# Side-chain recognition between a nanobody and a VRR-NUC domain containing protein

The target, a VRR-NUC domain containing protein: MIRERDIEAKVVALAKKAGWLSYKFVSPSQRGVPDRIFIRDGCVIFIEFKAPGKTPTPLQAATISKLRKADCTVHVCDSVESACNALWI

The starting nanobody binder, numbered sequentially along its chain: QVQLVESGGALVQPGGSLRLSCAASGFTLDSVDSRWYRQAPGKEREWVAGMMAGGKGTSYEDSVKGRFTISRDDARNTVYLQMNSLKPEDTAVYYCNVLLDNNYWGQGTQVTVSS

In silico complex, binder last:
Amino acid sequence: MIRERDIEAKVVALAKKAGWLSYKFVSPSQRGVPDRIFIRDGCVIFIEFKAPGKTPTPLQAATISKLRKADCTVHVCDSVESACNALWI
Amino acid sequence: QVQLVESGGALVQPGGSLRLSCAASGFTLDSVDSRWYRQAPGKEREWVAGMMAGGKGTSYEDSVKGRFTISRDDARNTVYLQMNSLKPEDTAVYYCNVLLDNNYWGQGTQVTVSS
Repeated sequence: MIRERDIEAKVVALAKKAGWLSYKFVSPSQRGVPDRIFIRDGCVIFIEFKAPGKTPTPLQAATISKLRKADCTVHVCDSVESACNALWI
Repeated sequence: QVQLVESGGALVQPGGSLRLSCAASGFTLDSVDSRWYRQAPGKEREWVAGMMAGGKGTSYEDSVKGRFTISRDDARNTVYLQMNSLKPEDTAVYYCNVLLDNNYWGQGTQVTVSS
């Protein structure tokens, strides 16, 4: 079975090779934030990773909606291919 | 229906310039990231340049920085790649690409840099 952590690990490695800074994104006071932030040349992309076919929890979806309303780019990715597409790889 | 149509590819001498166009239909380019990729003979397709939705930022592959510029004309719903100081190693088929519900690609336009 392909797990979320396996997808995330592979994507992080590919993103770093392609020149993206990558950080785990954690908010001590707010739950449901996306898993990682990726930065290249001032371009900022948040990614929430999921196992294949899985979707965000209601809390995660609400937090993602807030970030998008604040004009942030947030993708939900359940495969290496979809995450690489989101990161211009 | 979503469509991307590239144009502007040509044969040019080293040091020359070209502007590639990618006309989009079925969606508004301003609402998505726009990207240019290229594929040289015998090589894998590689990313060249990207522009974030709303023009929030641009990024370039290292070998084209300072030579290529991505831009967008919202009235024409068209994204451009201005290519200056072209080198033989820039020879490739150039593709525009967007990610909506799916990953959409144009048919490609051939750029050849040769004396």

All structures and binding outcomes here come from computation rather than measurement.

## Lys56 to Ser and Leu99 to Met

The binder with Lys56 to Ser and Leu99 to Met is predicted to fall far short of the starting design, which remains the current lead. In the lead, Lys56 of CDR2 forms a salt bridge and a backbone hydrogen bond with target Asp71, while Leu99 of CDR3 rests against target Ala86. Serine cannot supply that charge, and methionine is more flexible than leucine. The candidate has no reliable pose, and neither substitution can be blamed alone.

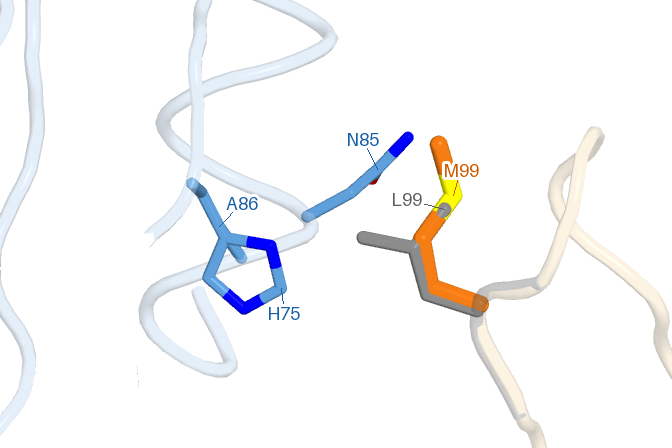
Leu99 to Met, placed on the earlier pose near target His75, Asn85 and Ala86, with the old side chain gray, the new one orange and target residues blue. In every panel, a dashed line is a polar contact in that particular model; the description keeps to bonds found in a majority of the models.

## Gly54 to Asn

Gly54 to Asn makes predicted binding stronger, and this candidate becomes the lead. The CDR2 glycine has no lasting target contact, and asparagine only grazes target Asp71. Binder Lys56 meanwhile loses its salt bridge and hydrogen bond to that residue, so the contacts do not explain the gain.

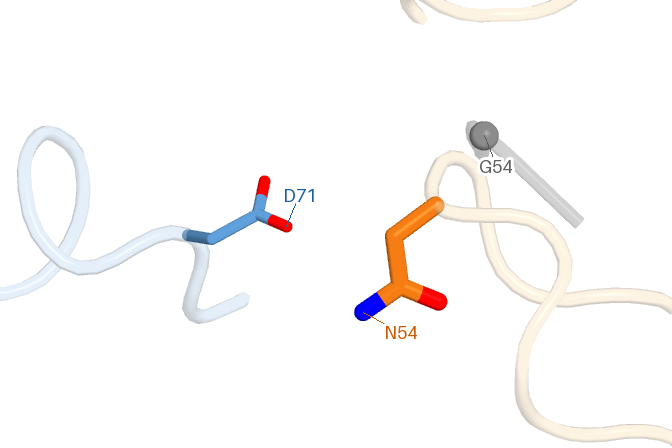
Gly54 to Asn beside target Asp71.

## Arg35 to Tyr

Introduced into the binder, Arg35 to Tyr gives a predicted affinity that is severely compromised, and it is dropped. Arg35 of CDR1 lies against target Trp88 and hydrogen-bonds to the backbone of target Asn85. With tyrosine, no dependable pose emerges. A rigid ring may fit poorly where a flexible chain can bend around the tryptophan.

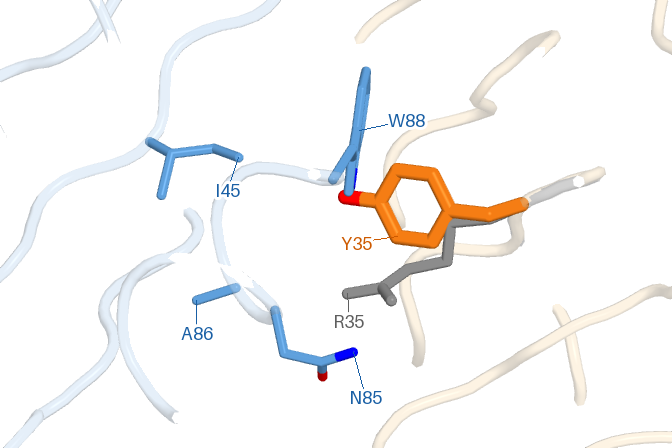
Arg35 to Tyr, placed on the earlier pose near target Asn85, Ala86 and Trp88.

## Met52 to Thr

If you substitute Met52 to Thr, predicted binding goes down sharply, so methionine stays. This CDR2 side chain spans target Cys43, Ile45, Thr73 and Trp88, whereas threonine reaches only Trp88. Binder Leu99 also loses contact with target Ala86. A new hydrogen bond from binder Asp33 to target His75 and the restored Lys56 salt bridge do not compensate. The short side chain probably leaves a largely nonpolar patch uncovered.

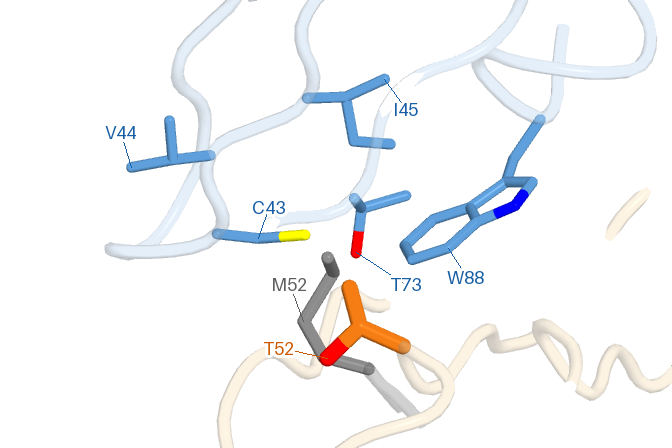
Met52 to Thr among target Cys43, Ile45, Thr73 and Trp88.

## Asp33 to Tyr

For Asp33 to Tyr, predicted binding is much lower, and the lead is unchanged. Asp33 of CDR1 sits against target Trp88 and hydrogen-bonds to it. The tyrosine candidate cannot be placed with confidence, perhaps because a large neutral ring is a poor replacement for a compact carboxylate.

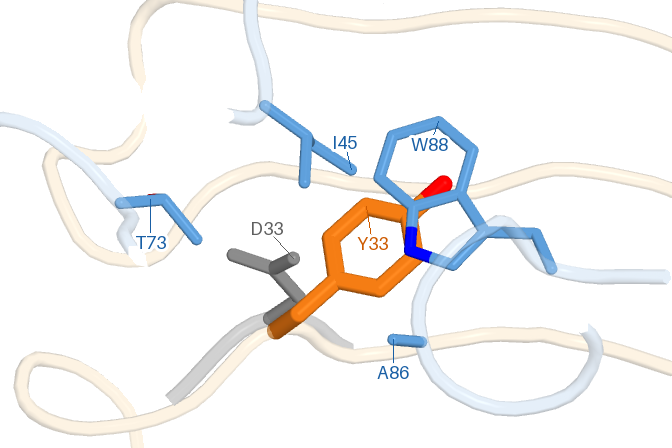
Asp33 to Tyr, placed on the earlier pose near target Ile45, Thr73 and Trp88.

## Leu99 to Phe and Asn103 to Asp

The binder with Leu99 to Phe and Asn103 to Asp, both in CDR3, is expected to underperform the lead by a wide margin and is set aside. Leucine nestles against target His75 and Ala86, but phenylalanine only brushes His75. Aspartate keeps the hydrogen bond that Asn103 makes to target Asn85. The lost packing is a plausible cause, although the added charge may also matter.

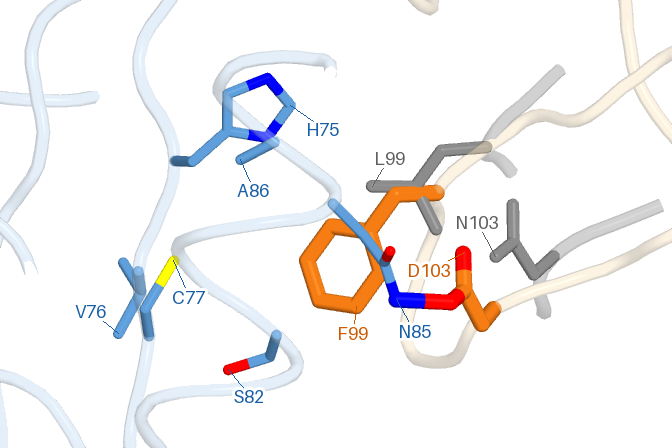
Leu99 to Phe and Asn103 to Asp near target His75, Asn85 and Ala86.

## Asp33 to Thr

Asp33 to Thr makes computed binding far weaker, and aspartate is retained. No trustworthy pose preserves its hydrogen bond and contact with target Trp88. Threonine is small, so bulk alone cannot account for both losses at this position. The carboxylate itself seems to matter.

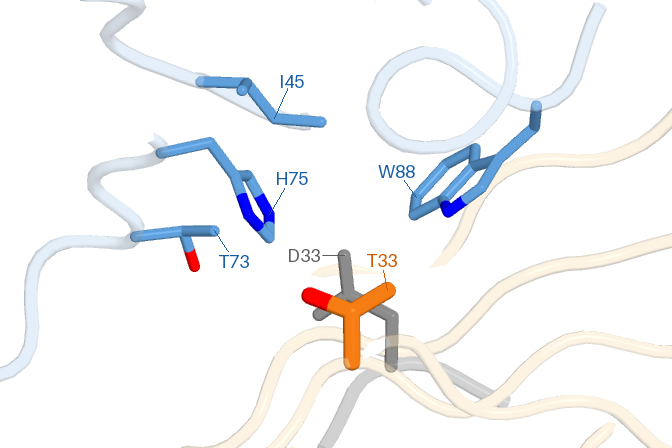
Asp33 to Thr near target Ile45, Thr73, His75 and Trp88.

## Ser59 to Asp

Introduced into CDR2, Ser59 to Asp greatly reduces the predicted affinity and is not kept. The serine touches target Asp41 and hydrogen-bonds to it, while the candidate's pose is uncertain. Aspartate removes a hydroxyl donor and would put a negative charge beside another, a likely source of repulsion.

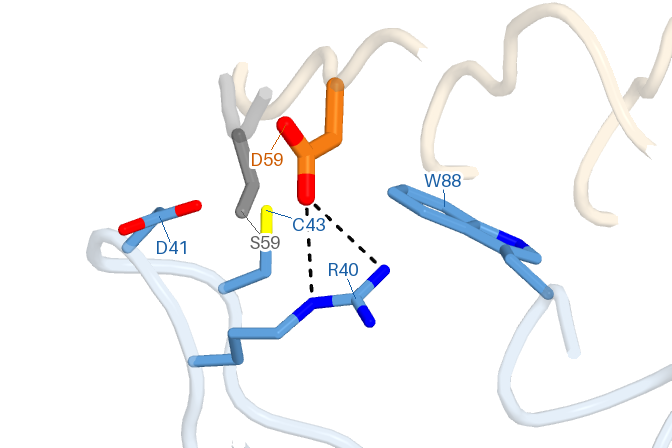
Ser59 to Asp near target Arg40, Asp41, Cys43 and Trp88.

## Ala53 to Arg and Lys56 to Leu

If you make Ala53 to Arg and Lys56 to Leu together, predicted binding goes up, and both enter the lead. Neither CDR2 position holds a steady target contact beforehand, and Leu56 makes none afterwards. Arg53, however, lies against target Asp71, forms a salt bridge with it and hydrogen-bonds to the backbones of target Arg68 and Cys72. Binder Asp33 also gains contact with target Thr73. The contacts point to arginine, whose long cationic side chain suits an acidic loop, though this pair does not isolate its effect.

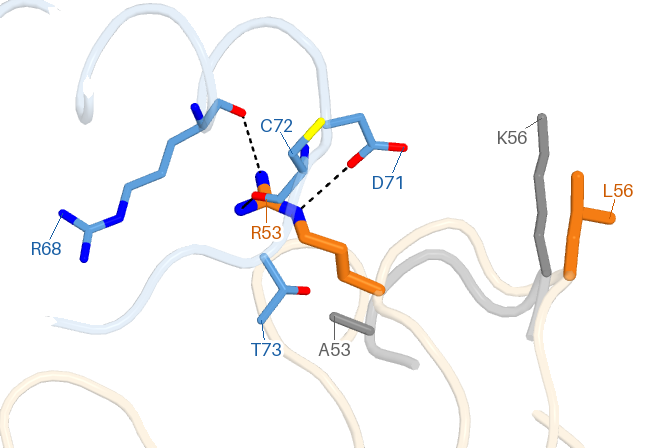
Ala53 to Arg and Lys56 to Leu near target Arg68, Asp71, Cys72 and Thr73.

## Arg35 to Met and Met52 to Leu

For Arg35 to Met with Met52 to Leu, predicted binding is higher, and the pair is carried forward. Met35 gives up arginine's hydrogen bonds to target Asn85 but stays against Trp88. Leu52 covers target Cys43, Ile45 and Trp88, just as methionine does. Binder Leu99 and Asn103 now press against Asn85, while Arg53 loses its close packing with Asp71. A more nonpolar surround may suit the tryptophan, but credit cannot be divided between the substitutions.

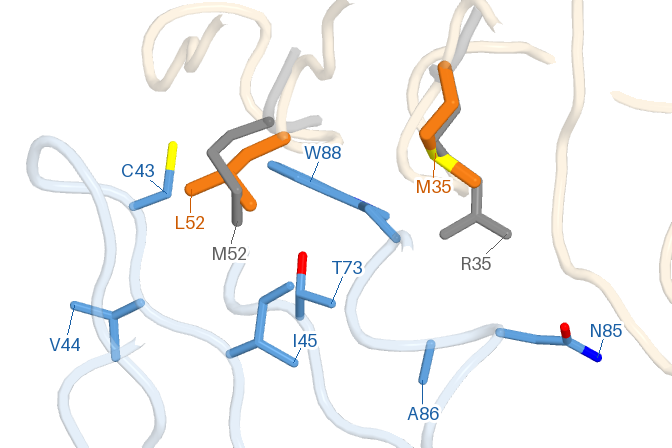
Arg35 to Met and Met52 to Leu near target Cys43, Ile45, Asn85 and Trp88.

## Gly50 to Lys and Leu52 to Lys

The binder with Gly50 to Lys and Leu52 to Lys is predicted to trail the lead badly and is discarded. In CDR2, Gly50 just skims target Trp88, and Leu52 covers Cys43, Ile45 and Trp88. The candidate finds no convincing pose. Burying charge on this nonpolar patch is probably costly, and position 50 may lack room for a long side chain.

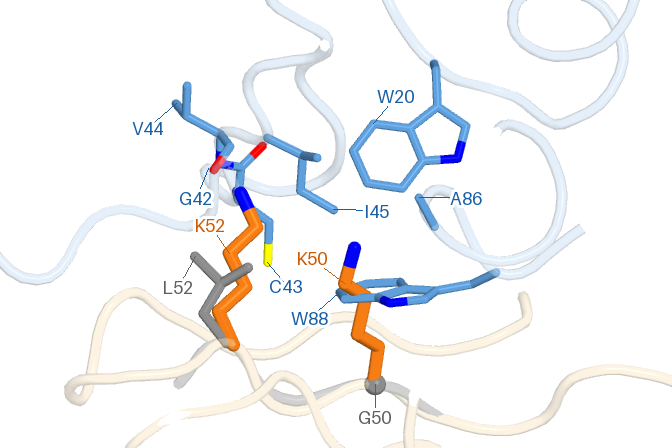
Gly50 to Lys and Leu52 to Lys, placed on the earlier pose near target Cys43, Ile45 and Trp88.

## Asp33 to Glu

Asp33 to Glu makes predicted binding weaker, so the lead stands. Glutamate keeps aspartate's contacts with target Thr73 and Trp88, including the hydrogen bond to Thr73, and adds a hydrogen bond to His75. Binder Arg53 regains packing against Asp71 but loses its hydrogen bond to the Cys72 backbone. These exchanges do not clearly explain the decline. It is milder than with tyrosine or threonine in an earlier lead, consistent with a preference for a carboxylate, ideally a short one.

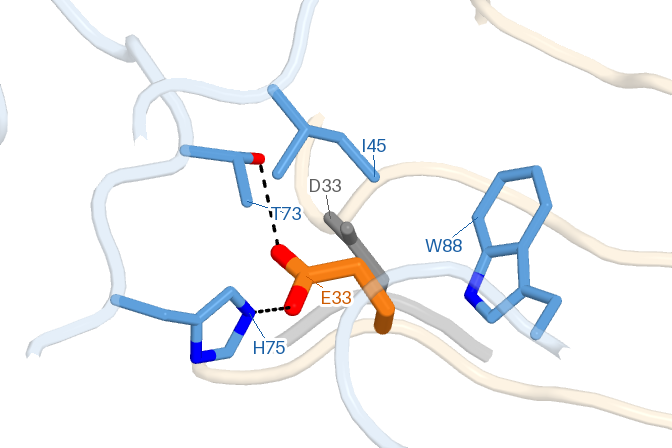
Asp33 to Glu near target Thr73, His75 and Trp88.

## Thr58 to Trp and Ser59 to Lys

Introduced together into CDR2, Thr58 to Trp and Ser59 to Lys give a much poorer predicted affinity, and neither is kept. Thr58 lightly touches target Asp41 and Cys43, and Ser59 hydrogen-bonds to Asp41. The candidate's placement is unreliable even though lysine complements that aspartate in charge. Either larger side chain could be crowding the contact.

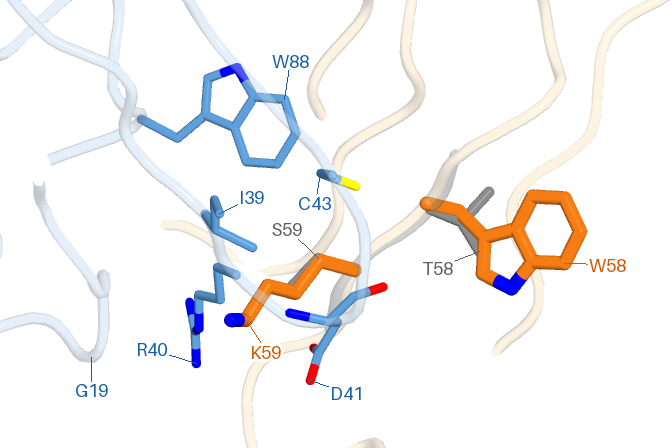
Thr58 to Trp and Ser59 to Lys, placed on the earlier pose near target Arg40, Asp41 and Cys43.

## Leu99 to Val

If you shorten this CDR3 side chain, Leu99 to Val, computed binding goes up, giving a new lead. Valine keeps leucine's contacts with target His75 and Asn85 and lets go of Ala86. No added contact explains the gain. A compact side chain may simply fit better, which agrees with the poor methionine and phenylalanine candidates, although each of those carries a second substitution.

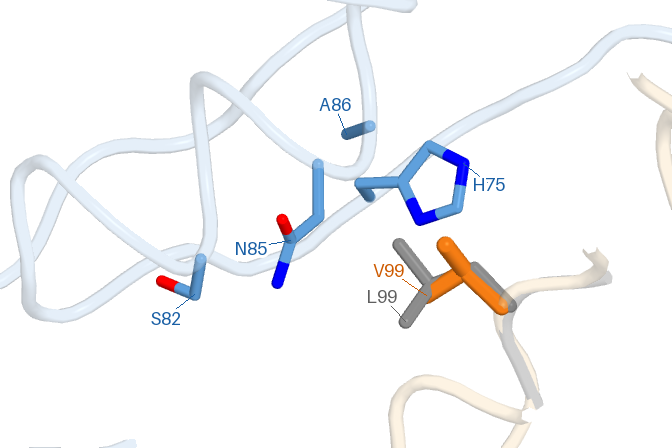
Leu99 to Val near target His75, Asn85 and Ala86.

## Gly57 to Asp

For Gly57 to Asp, predicted binding is far lower, and glycine stays. This CDR2 residue makes only glancing contact with target Cys43, yet its replacement leaves no well-defined pose. The loop may need glycine's backbone freedom, or there may be no space for a charged side chain.

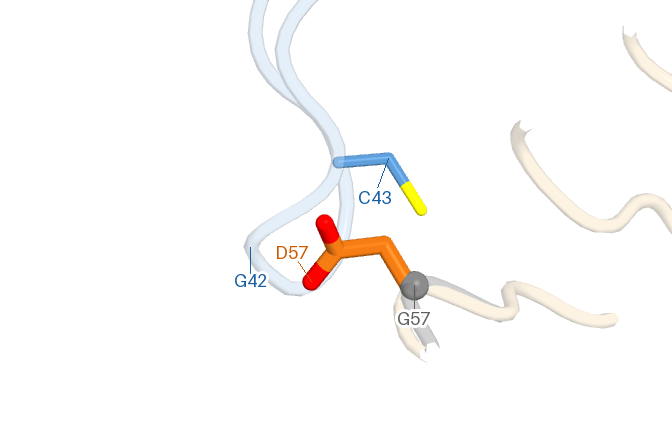
Gly57 to Asp, placed on the earlier pose near target Gly42 and Cys43.

## Arg53 to Ala

The binder with Arg53 to Ala is predicted to underperform the lead heavily, so arginine remains. Arg53 forms a salt bridge with target Asp71, despite lying near the like charge of target Arg68. Alanine cannot do so, and the pose becomes uncertain. This single reversal shows how much the modelled complex now relies on arginine. Earlier leads may tolerate alanine because Lys56 is still available to approach Asp71.

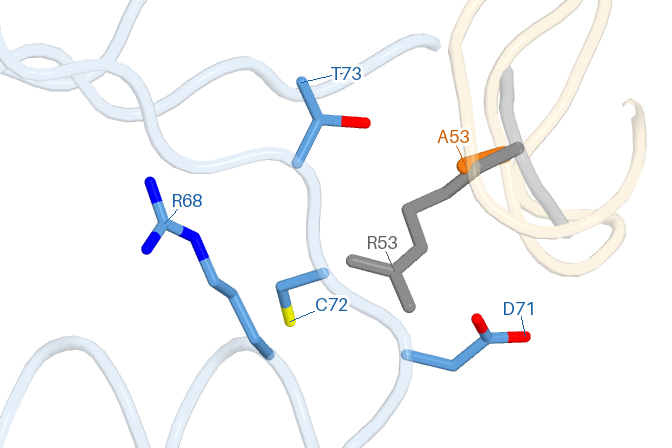
Arg53 to Ala, placed on the earlier pose near target Arg68, Asp71, Cys72 and Thr73.

## What the target wants from a binder

The best design overall carries Arg35 to Met, Met52 to Leu, Ala53 to Arg, Gly54 to Asn, Lys56 to Leu and Leu99 to Val. It is predicted to bind far better than the start, with a confidently modelled interface.

Its sequence: QVQLVESGGALVQPGGSLRLSCAASGFTLDSVDSMWYRQAPGKEREWVAGMLRNGLGTSYEDSVKGRFTISRDDARNTVYLQMNSLKPEDTAVYYCNVVLDNNYWGQGTQVTVSS

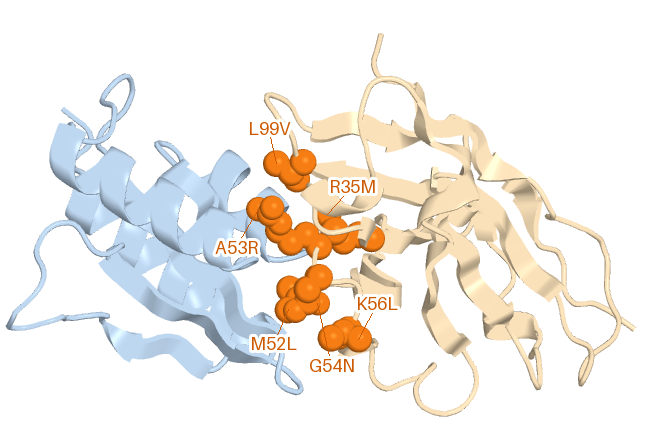
The final complex, with the target pale blue, the binder pale orange and side chains that differ from the start as orange spheres.

The predictions favor a largely nonpolar cradle for target Trp88, built from binder Met35, Leu52 and the framework residues Tyr37 and Trp47. Position 52 needs a hydrophobic side chain long enough to cover target Cys43 and Ile45 as well. Beside this cradle, Asp33 is preferred for meeting Thr73 and Trp88.

Polar contacts surround that core. Binder Arg53 pairs with target Asp71. Ser59 hydrogen-bonds to target Arg40 and Asp41, supported in the framework by a Tyr60 backbone hydrogen bond to Arg40 and a Lys65 salt bridge to Asp41. In CDR3, compact Val99 meets target His75 and Asn85, and Asn103 hydrogen-bonds to Asn85. Asn54 is also favored, for reasons the contacts leave open.

The predictions argue against tyrosine at binder positions 33 and 35, threonine or glutamate at 33, threonine at 52, aspartate at 57 or 59, and removal of Arg53. With less certainty, because the substitutions come in pairs, they also discourage lysine at 50 and 52 and larger side chains at 58, 59 and 99.